Student: The target is a mitochondrial import inner membrane translocase subunit from Flustrina. How does the starting design sit on it?

Target sequence: MDHATQFRDLMMMYNKITENCFNSCVYDMNQRKLNNSEAMCTHNCFWKHLQSNNRLMIIFSELQAKKQENSLREQEIQMQKIVASQNQSEPSPT

Starting binder: PSSEELLEIAKDKFFEVALLIARLLIDYIDDDDDDDEEKEEIIFAMGSFALSNPKAIKRAFKKKKKKNN

The predicted pose of the binder on its target:
Amino acid sequence: MDHATQFRDLMMMYNKITENCFNSCVYDMNQRKLNNSEAMCTHNCFWKHLQSNNRLMIIFSELQAKKQENSLREQEIQMQKIVASQNQSEPSPT
Amino acid sequence: PSSEELLEIAKDKFFEVALLIARLLIDYIDDDDDDDEEKEEIIFAMGSFALSNPKAIKRAFKKKKKKNN
């Protein structure tokens, strides 16, 4: 599995987990920030999805093995390119 | 709260969820010897990617709005 395919799969699963955890954990529509209960629920929801998703576990194992080969840096660059193209420009915090 | 206000609250909370999950993913993959500013940029970029998928936000908002009607 090449890096571009692996990263695309990771981001698709990340979006899926985000949507599922939002639906399961967010209930307080009276404030714009997560309360402690919602944050803890989201944390637990993430771990449940991560542990039950074999494809994510394979991707994480491959990323950890490639960490010695600077593979994380390549994924960071690719992710920034995707976000930049979707948002037209990435704000540069200083 | 109005329907427009509920949508904005849902967007803000969705972004907060996306950032929390992104942080958990990046901390799990990366052993934190790297630049903390670089990690924060990646986390923000991941959350912005999730927020650019408006179908997911609309779907979640419709489910919560349906219970109020």

Tutor: The binder's first helix lies along the target's helices and the loop between them. Binder Ile21, Leu24 and Leu25 meet target Phe46, while binder Lys13 reaches into the loop. Its second and third helices cover target Tyr14 and Phe22, respectively. All structures and outcomes here are predictions, untested by experiment.

Student: Is binding enhanced by the mutant with Glu41Arg, Ala45Asp and Ala50Asp?

Tutor: No, it is predicted to be diminished. Binder positions 41 and 45 make no lasting contact either way. Asp50 stays against target Tyr14 and adds a hydrogen bond to Thr18, but binder Met46 loses its backbone hydrogen bond to that tyrosine. Sheltering a charge here may cost more than the new bond repays.

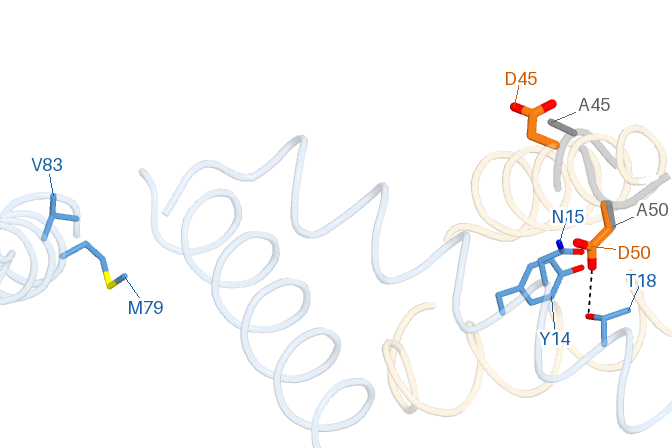
Ala50Asp and Ala45Asp with target Tyr14, Asn15 and Thr18, showing old side chains in gray, new ones in orange and target residues in blue. Dashes in these pictures mark polar contacts in a single prediction; the text counts only contacts that most of the models share.

Student: Would I regret ordering Leu25Ile with Arg59Lys?

Tutor: Not really; predicted binding is unchanged. Ile25 fits against target Tyr14, Phe46 and Phe60 as leucine does. Lys59 only grazes target Glu19, so arginine's salt bridge there appears dispensable.

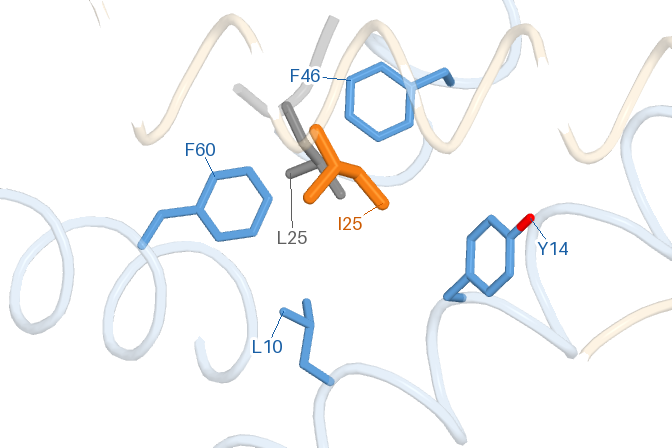
Leu25Ile with target Tyr14, Phe46 and Phe60.

Student: What should I expect from Phe14Tyr with Lys64Gln?

Tutor: Likely improved binding, and this mutant becomes the parent sequence. Binder Tyr14 still lies on target Thr18, Glu19 and Phe22. Binder Gln64 still meets target Phe22 and Met29 and bonds to the Val26 backbone. Binder Lys67 gains a hydrogen bond to target Asn23's backbone. Removing a charge beside hydrophobic residues may help, but neither replacement is tested alone.

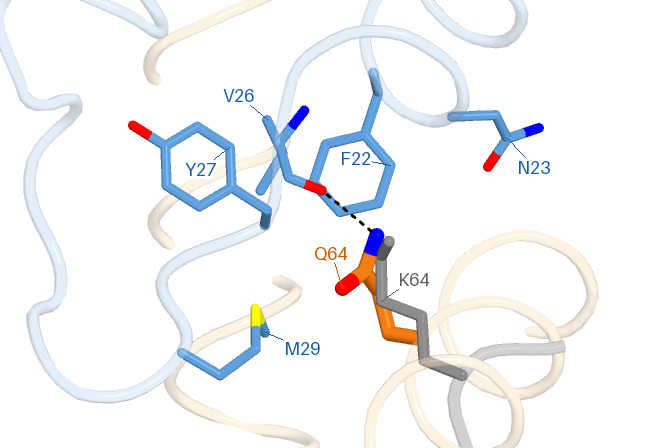
Lys64Gln with target Phe22, Val26 and Met29.

Student: Do Leu20Ile and Ile21Thr leave binding intact?

Tutor: Yes, essentially untouched in the prediction. The smaller Thr21 keeps target Tyr14 and Phe46 but lets go of Ile17, Thr18, Cys21 and Thr42. Binder Ile20 adds target His43 and binder Val17 picks up Cys21, which may compensate.

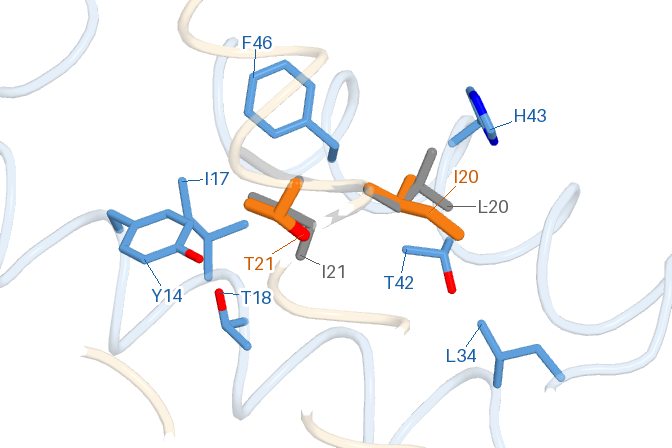
Ile21Thr and Leu20Ile with target Tyr14, Thr42, His43 and Phe46.

Student: Does Lys13Gln with Ala50Ser enhance binding?

Tutor: No, the model has it diminished. Binder Lys13 forms a salt bridge with target Glu38 and hydrogen bonds to the backbones of Asp28 and Lys33. Neutral glutamine keeps Asp28 and bonds to Gln31, but loses Glu38 and Lys33. Ser50 adds a hydrogen bond to target Asn15, yet again a polar residue there accompanies a setback. Either replacement could be responsible.

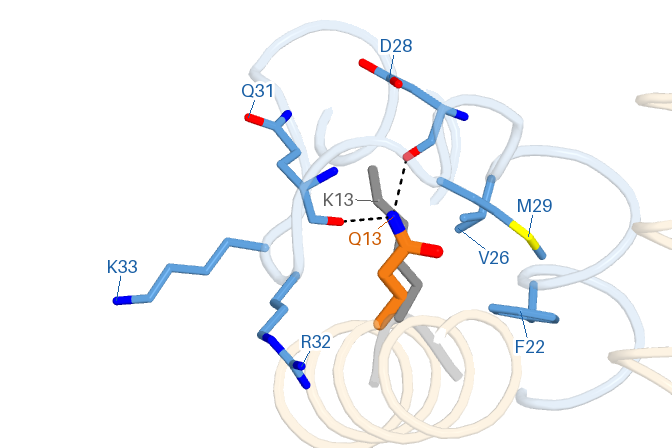
Lys13Gln with target Asp28, Gln31 and Lys33.

Student: Is the Lys13Leu, Glu16Leu and Ile21Tyr mutant one I'd regret ordering?

Tutor: Probably; computed binding gets worse. Leu13 nestles against the target loop but cannot make lysine's salt bridge or side-chain hydrogen bonds. Leu16 shifts from target Leu34 to Lys33. Tyr21 keeps isoleucine's partners and bonds to target Thr42's backbone, but binder Leu20 comes away from Ala39 and Thr42, perhaps displaced by the ring.

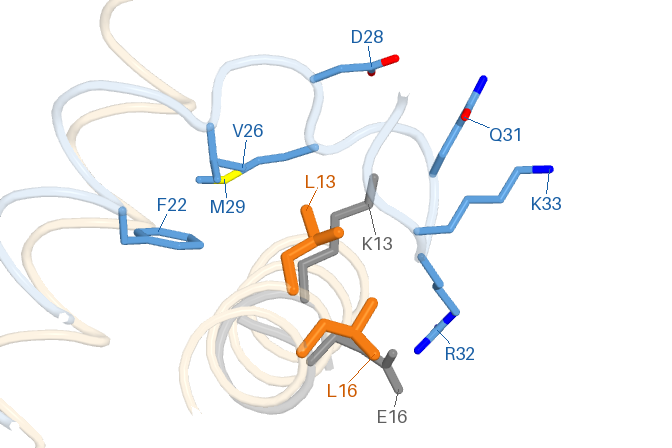
Lys13Leu and Glu16Leu with target Val26, Met29 and Lys33, the old binder overlaid on the new pose.

Student: How should Asp12Ala, Tyr28Lys and Ala60Leu compare with the parent sequence?

Tutor: Binding is likely comparable. Ala12 gives up the salt bridge with target Arg32, Lys28 trades target Trp47 and Phe60 for Leu50, and Leu60 stays on target Phe22. Binder Gln64 and Lys67 also lose hydrogen bonds. The contacts don't explain why this costs so little.

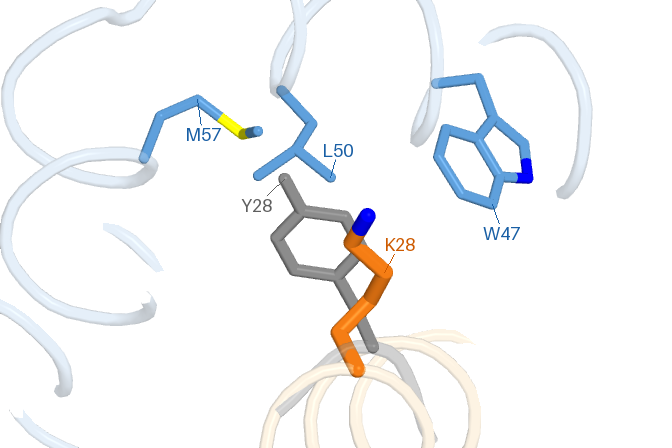
Tyr28Lys with target Trp47, Leu50 and Met57, the old binder overlaid on the new pose.

Student: Does binding survive Glu16Asp with Asp30Glu?

Tutor: Yes, it is predicted to be essentially untouched. Asp16 stays on target Leu34 and adds a hydrogen bond to its backbone. The longer Glu30 forms a salt bridge with target Lys67, which aspartate only brushes. Water may compete for these polar groups, leaving little net gain.

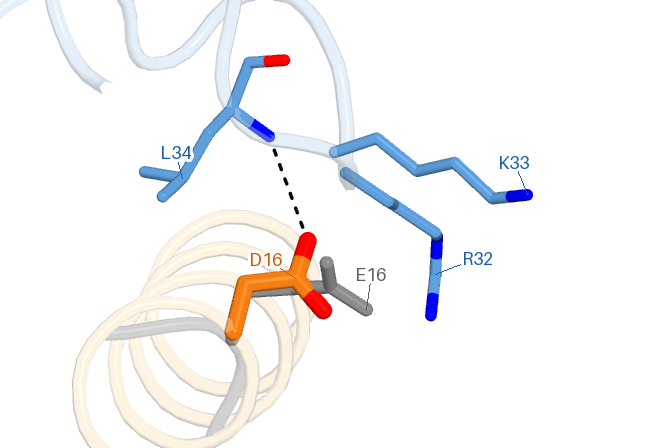
Glu16Asp with target Arg32, Lys33 and Leu34.

Student: Is binding enhanced by Glu16Leu, Ile21Thr and Asp30Gly together?

Tutor: No, it is modelled as essentially unaltered. Leu16 adds target Lys33 to its Leu34 contact, and Gly30's backbone bonds to target Lys67. Thr21 again covers less, retaining target Tyr14, Ile17 and Phe46. Like isoleucine, threonine branches close to the backbone, which may preserve enough of the fit.

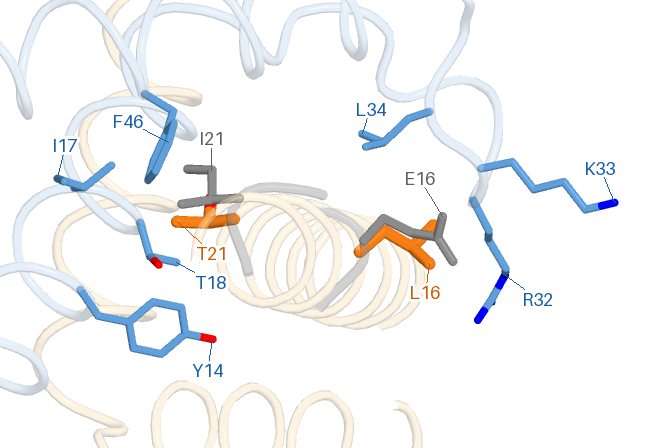
Ile21Thr and Glu16Leu with target Tyr14, Lys33, Leu34 and Phe46.

Student: Would I regret ordering Asp12Ala with Leu19Val and Asp30Asn?

Tutor: Not really; expected binding is unchanged. Val19 and Asn30 only skim target Tyr14 and Lys67, like the residues they replace. Ala12 touches target Arg32 without the salt bridge, again suggesting that this charge pair contributes little.

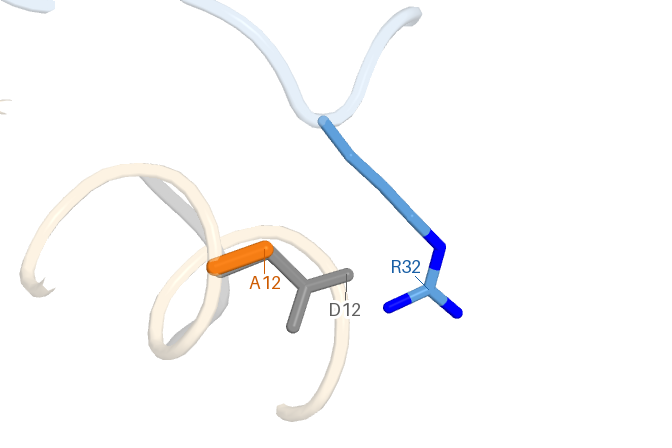
Asp12Ala with target Arg32.

Student: What is the expected outcome of Ile9Lys with Lys63Ile?

Tutor: Binding is likely improved, and both replacements enter the parent sequence. Binder Ile9 rests on target Met29 and Arg32, whereas lysine makes only glancing contact. Ile63 meets target Asn23 as lysine does, and binder Ala56 gains target Glu19. The contacts offer no clear reason for the improvement.

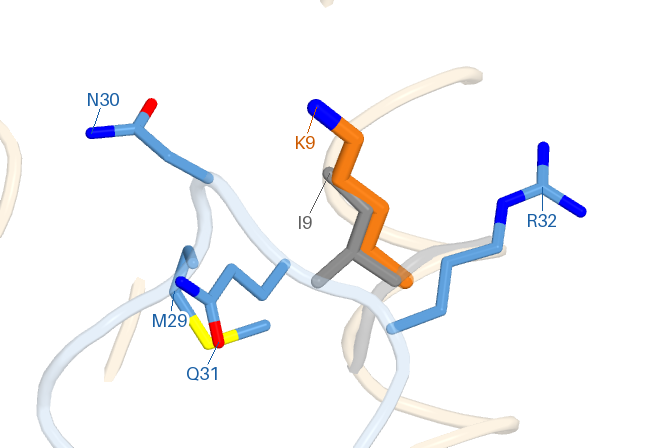
Ile9Lys with target Met29, Asn30 and Arg32.

Student: Do Lys13Arg, Ile21Ala and Leu25Phe leave binding intact?

Tutor: No, they severely impair predicted binding. Arg13 keeps the positive charge and finds other backbone partners, yet loses target Glu38 and Lys33. Ala21 retains only target Tyr14 and Phe46, while Phe25 adds target Leu10, and binder Ala50 comes off the target's Tyr14. A poorer loop fit and a gap at position 21 may both contribute.

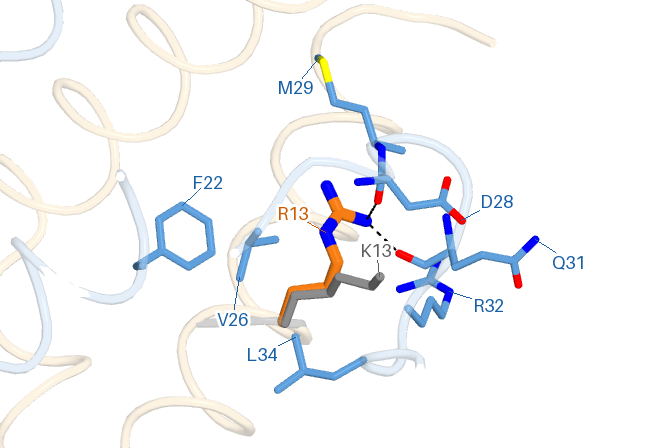
Lys13Arg with target Asp28, Met29 and Gln31, the old binder overlaid on the new pose.

Student: Does Ala10Lys with Ala18Ile enhance binding?

Tutor: No, it is predicted to be greatly diminished. Lys10 presses on target Met29, which alanine hardly reaches, and Ile18 adds target Thr18 while keeping its backbone bond to target Tyr14. However, binder Leu6 loses target Met29, and binder Met46 loses target Met11 and its hydrogen bond to Tyr14. The added bulk may wedge the surfaces apart.

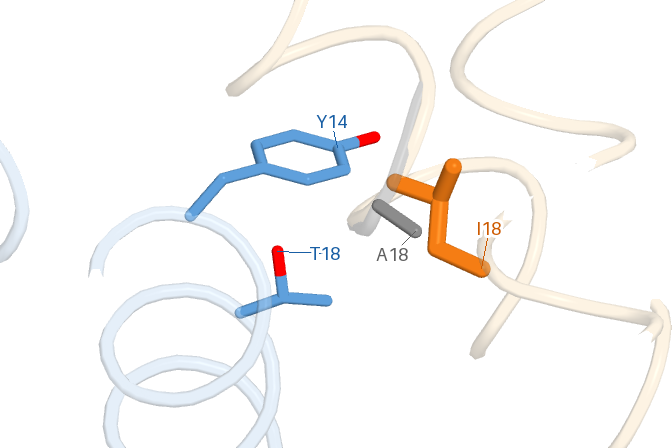
Ala18Ile with target Tyr14 and Thr18.

Student: Is Val17Leu with Arg59Lys an order I'd regret?

Tutor: Probably; modelled binding gets worse. Leu17 extends beyond valine's partners, target Phe22 and Leu34, to Thr18, Cys21 and Thr42, while binder Leu6 loses target Met29. Lys59 keeps the salt bridge with target Glu19 and is tolerated in an earlier mutant, so I suspect crowding by leucine.

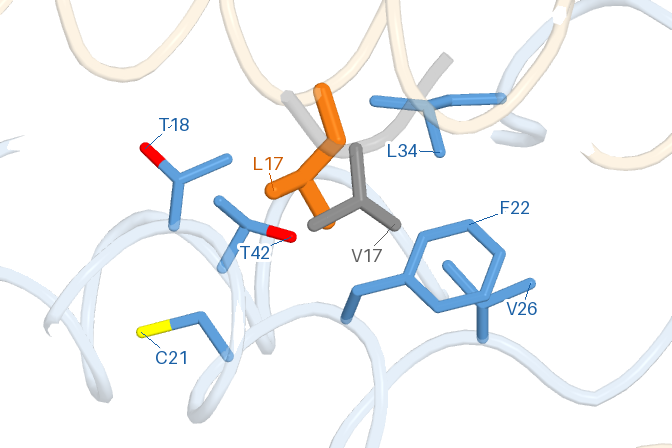
Val17Leu with target Cys21, Phe22, Leu34 and Thr42.

Student: What should Pro1Met, Ala10Val and Asp34Leu do relative to the parent sequence?

Tutor: They likely improve binding, making this the new parent sequence. Binder Met1 reaches target Met29, where proline has no stable contact, and Val10 settles onto target Phe22, which alanine only grazes. Binder position 34 still has no lasting partner. The extra hydrophobic contact is a plausible cause, though the credit cannot be divided.

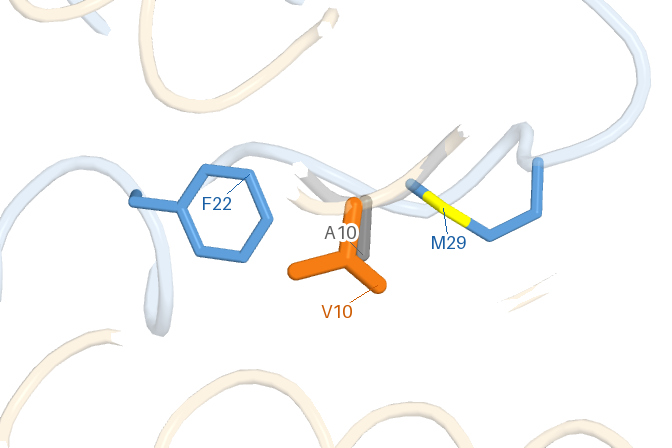
Ala10Val with target Phe22 and Met29.

Student: Does binding hold up with Leu24His and Ile29Thr?

Tutor: Yes, the prediction is essentially untouched. His24 keeps target His43 and Phe46 and adds a hydrogen bond to the former. Thr29 stays on target Phe60, adds Leu63, and shifts its backbone bond from target Gln64 to Lys67. Both sites seem to accept some polarity.

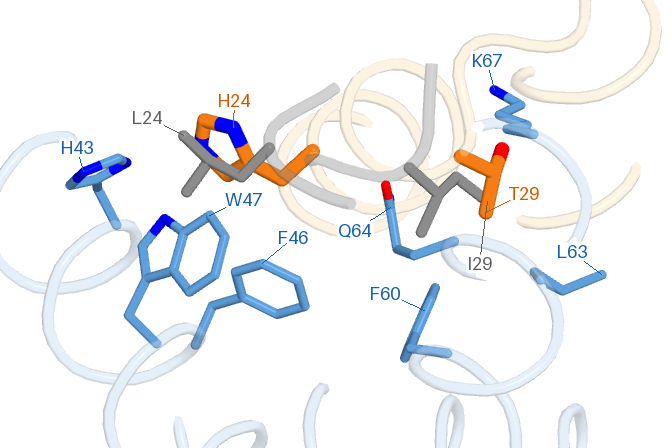
Ile29Thr and Leu24His with target His43, Phe46, Phe60 and Lys67.

Student: Is binding enhanced by Lys9Phe with Lys13Phe?

Tutor: No, it is expected to be diminished. Phe9 touches target Met29, as Lys9 does in the parent sequence, but binder Met1 and Leu6 lose that methionine. Phe13 lies against the target loop without the Glu38 salt bridge or the bonds to Asp28 and Lys33. Hydrophobic contact seems a poor substitute for those.

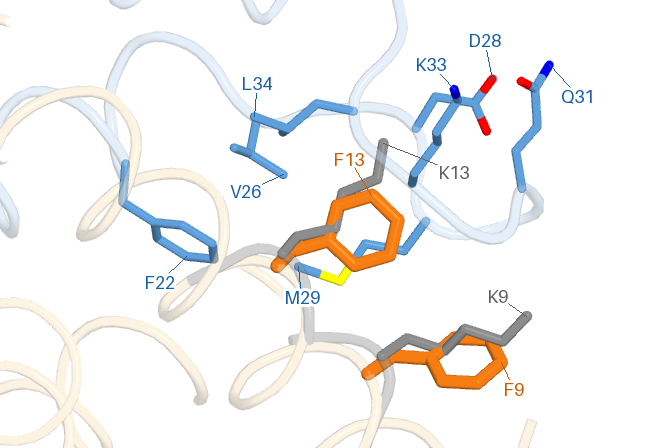
Lys13Phe and Lys9Phe with target Asp28, Met29 and Lys33.

Student: Would I regret ordering Asp12Ser with Ile29Leu?

Tutor: Not really; computed binding is unchanged. Ser12 exchanges the salt bridge with target Arg32 for a hydrogen bond to its backbone. Leu29 keeps target Phe60 but drops the backbone bond to target Gln64. Neither lost interaction appears essential.

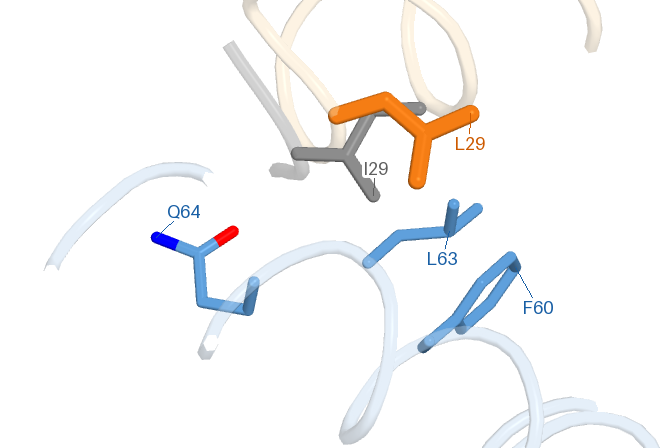
Ile29Leu with target Phe60, Leu63 and Gln64.

Student: Which design comes out best overall?

Tutor: The one carrying Pro1Met, Ile9Lys, Ala10Val, Phe14Tyr, Asp34Leu, Lys63Ile and Lys64Gln. It is predicted to bind far better than the start, with a confidently modelled interface.

Final binder: MSSEELLEKVKDKYFEVALLIARLLIDYIDDDDLDDEEKEEIIFAMGSFALSNPKAIKRAFKIQKKKNN

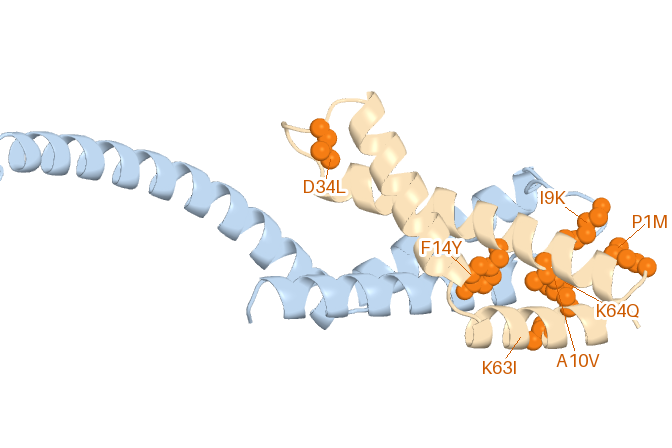
The final complex, with the target in pale blue, the binder in pale orange and side chains that differ from the start as orange spheres.

Student: So what does this target want from a binder?

Tutor: The predictions favor a hydrophobic face on the first helix, with binder positions 17, 20, 21, 24 and 25 covering target Tyr14, Phe22, Thr42 and Phe46. They favor lysine at binder position 13, bridging to target Glu38 and bonding to the loop backbone. Every mutant replacing it fares worse, although each carries other replacements too.

Around target Phe22 and Met29, they favor methionine at binder position 1, valine at 10, tyrosine at 14 and glutamine at 64, with lysine at 9 and isoleucine at 63 nearby. These arrive in groups, so their separate worth is uncertain.

Size seems to matter in the center: keep valine at binder position 17, alanine at 18 and isoleucine or threonine at 21. Binder positions 12, 16, 29 and 30 are forgiving. The predictions argue against lysine at binder position 10, extra bulk at 17 or 18, alanine or tyrosine at 21, and polar residues at 50, even where these bring new contacts.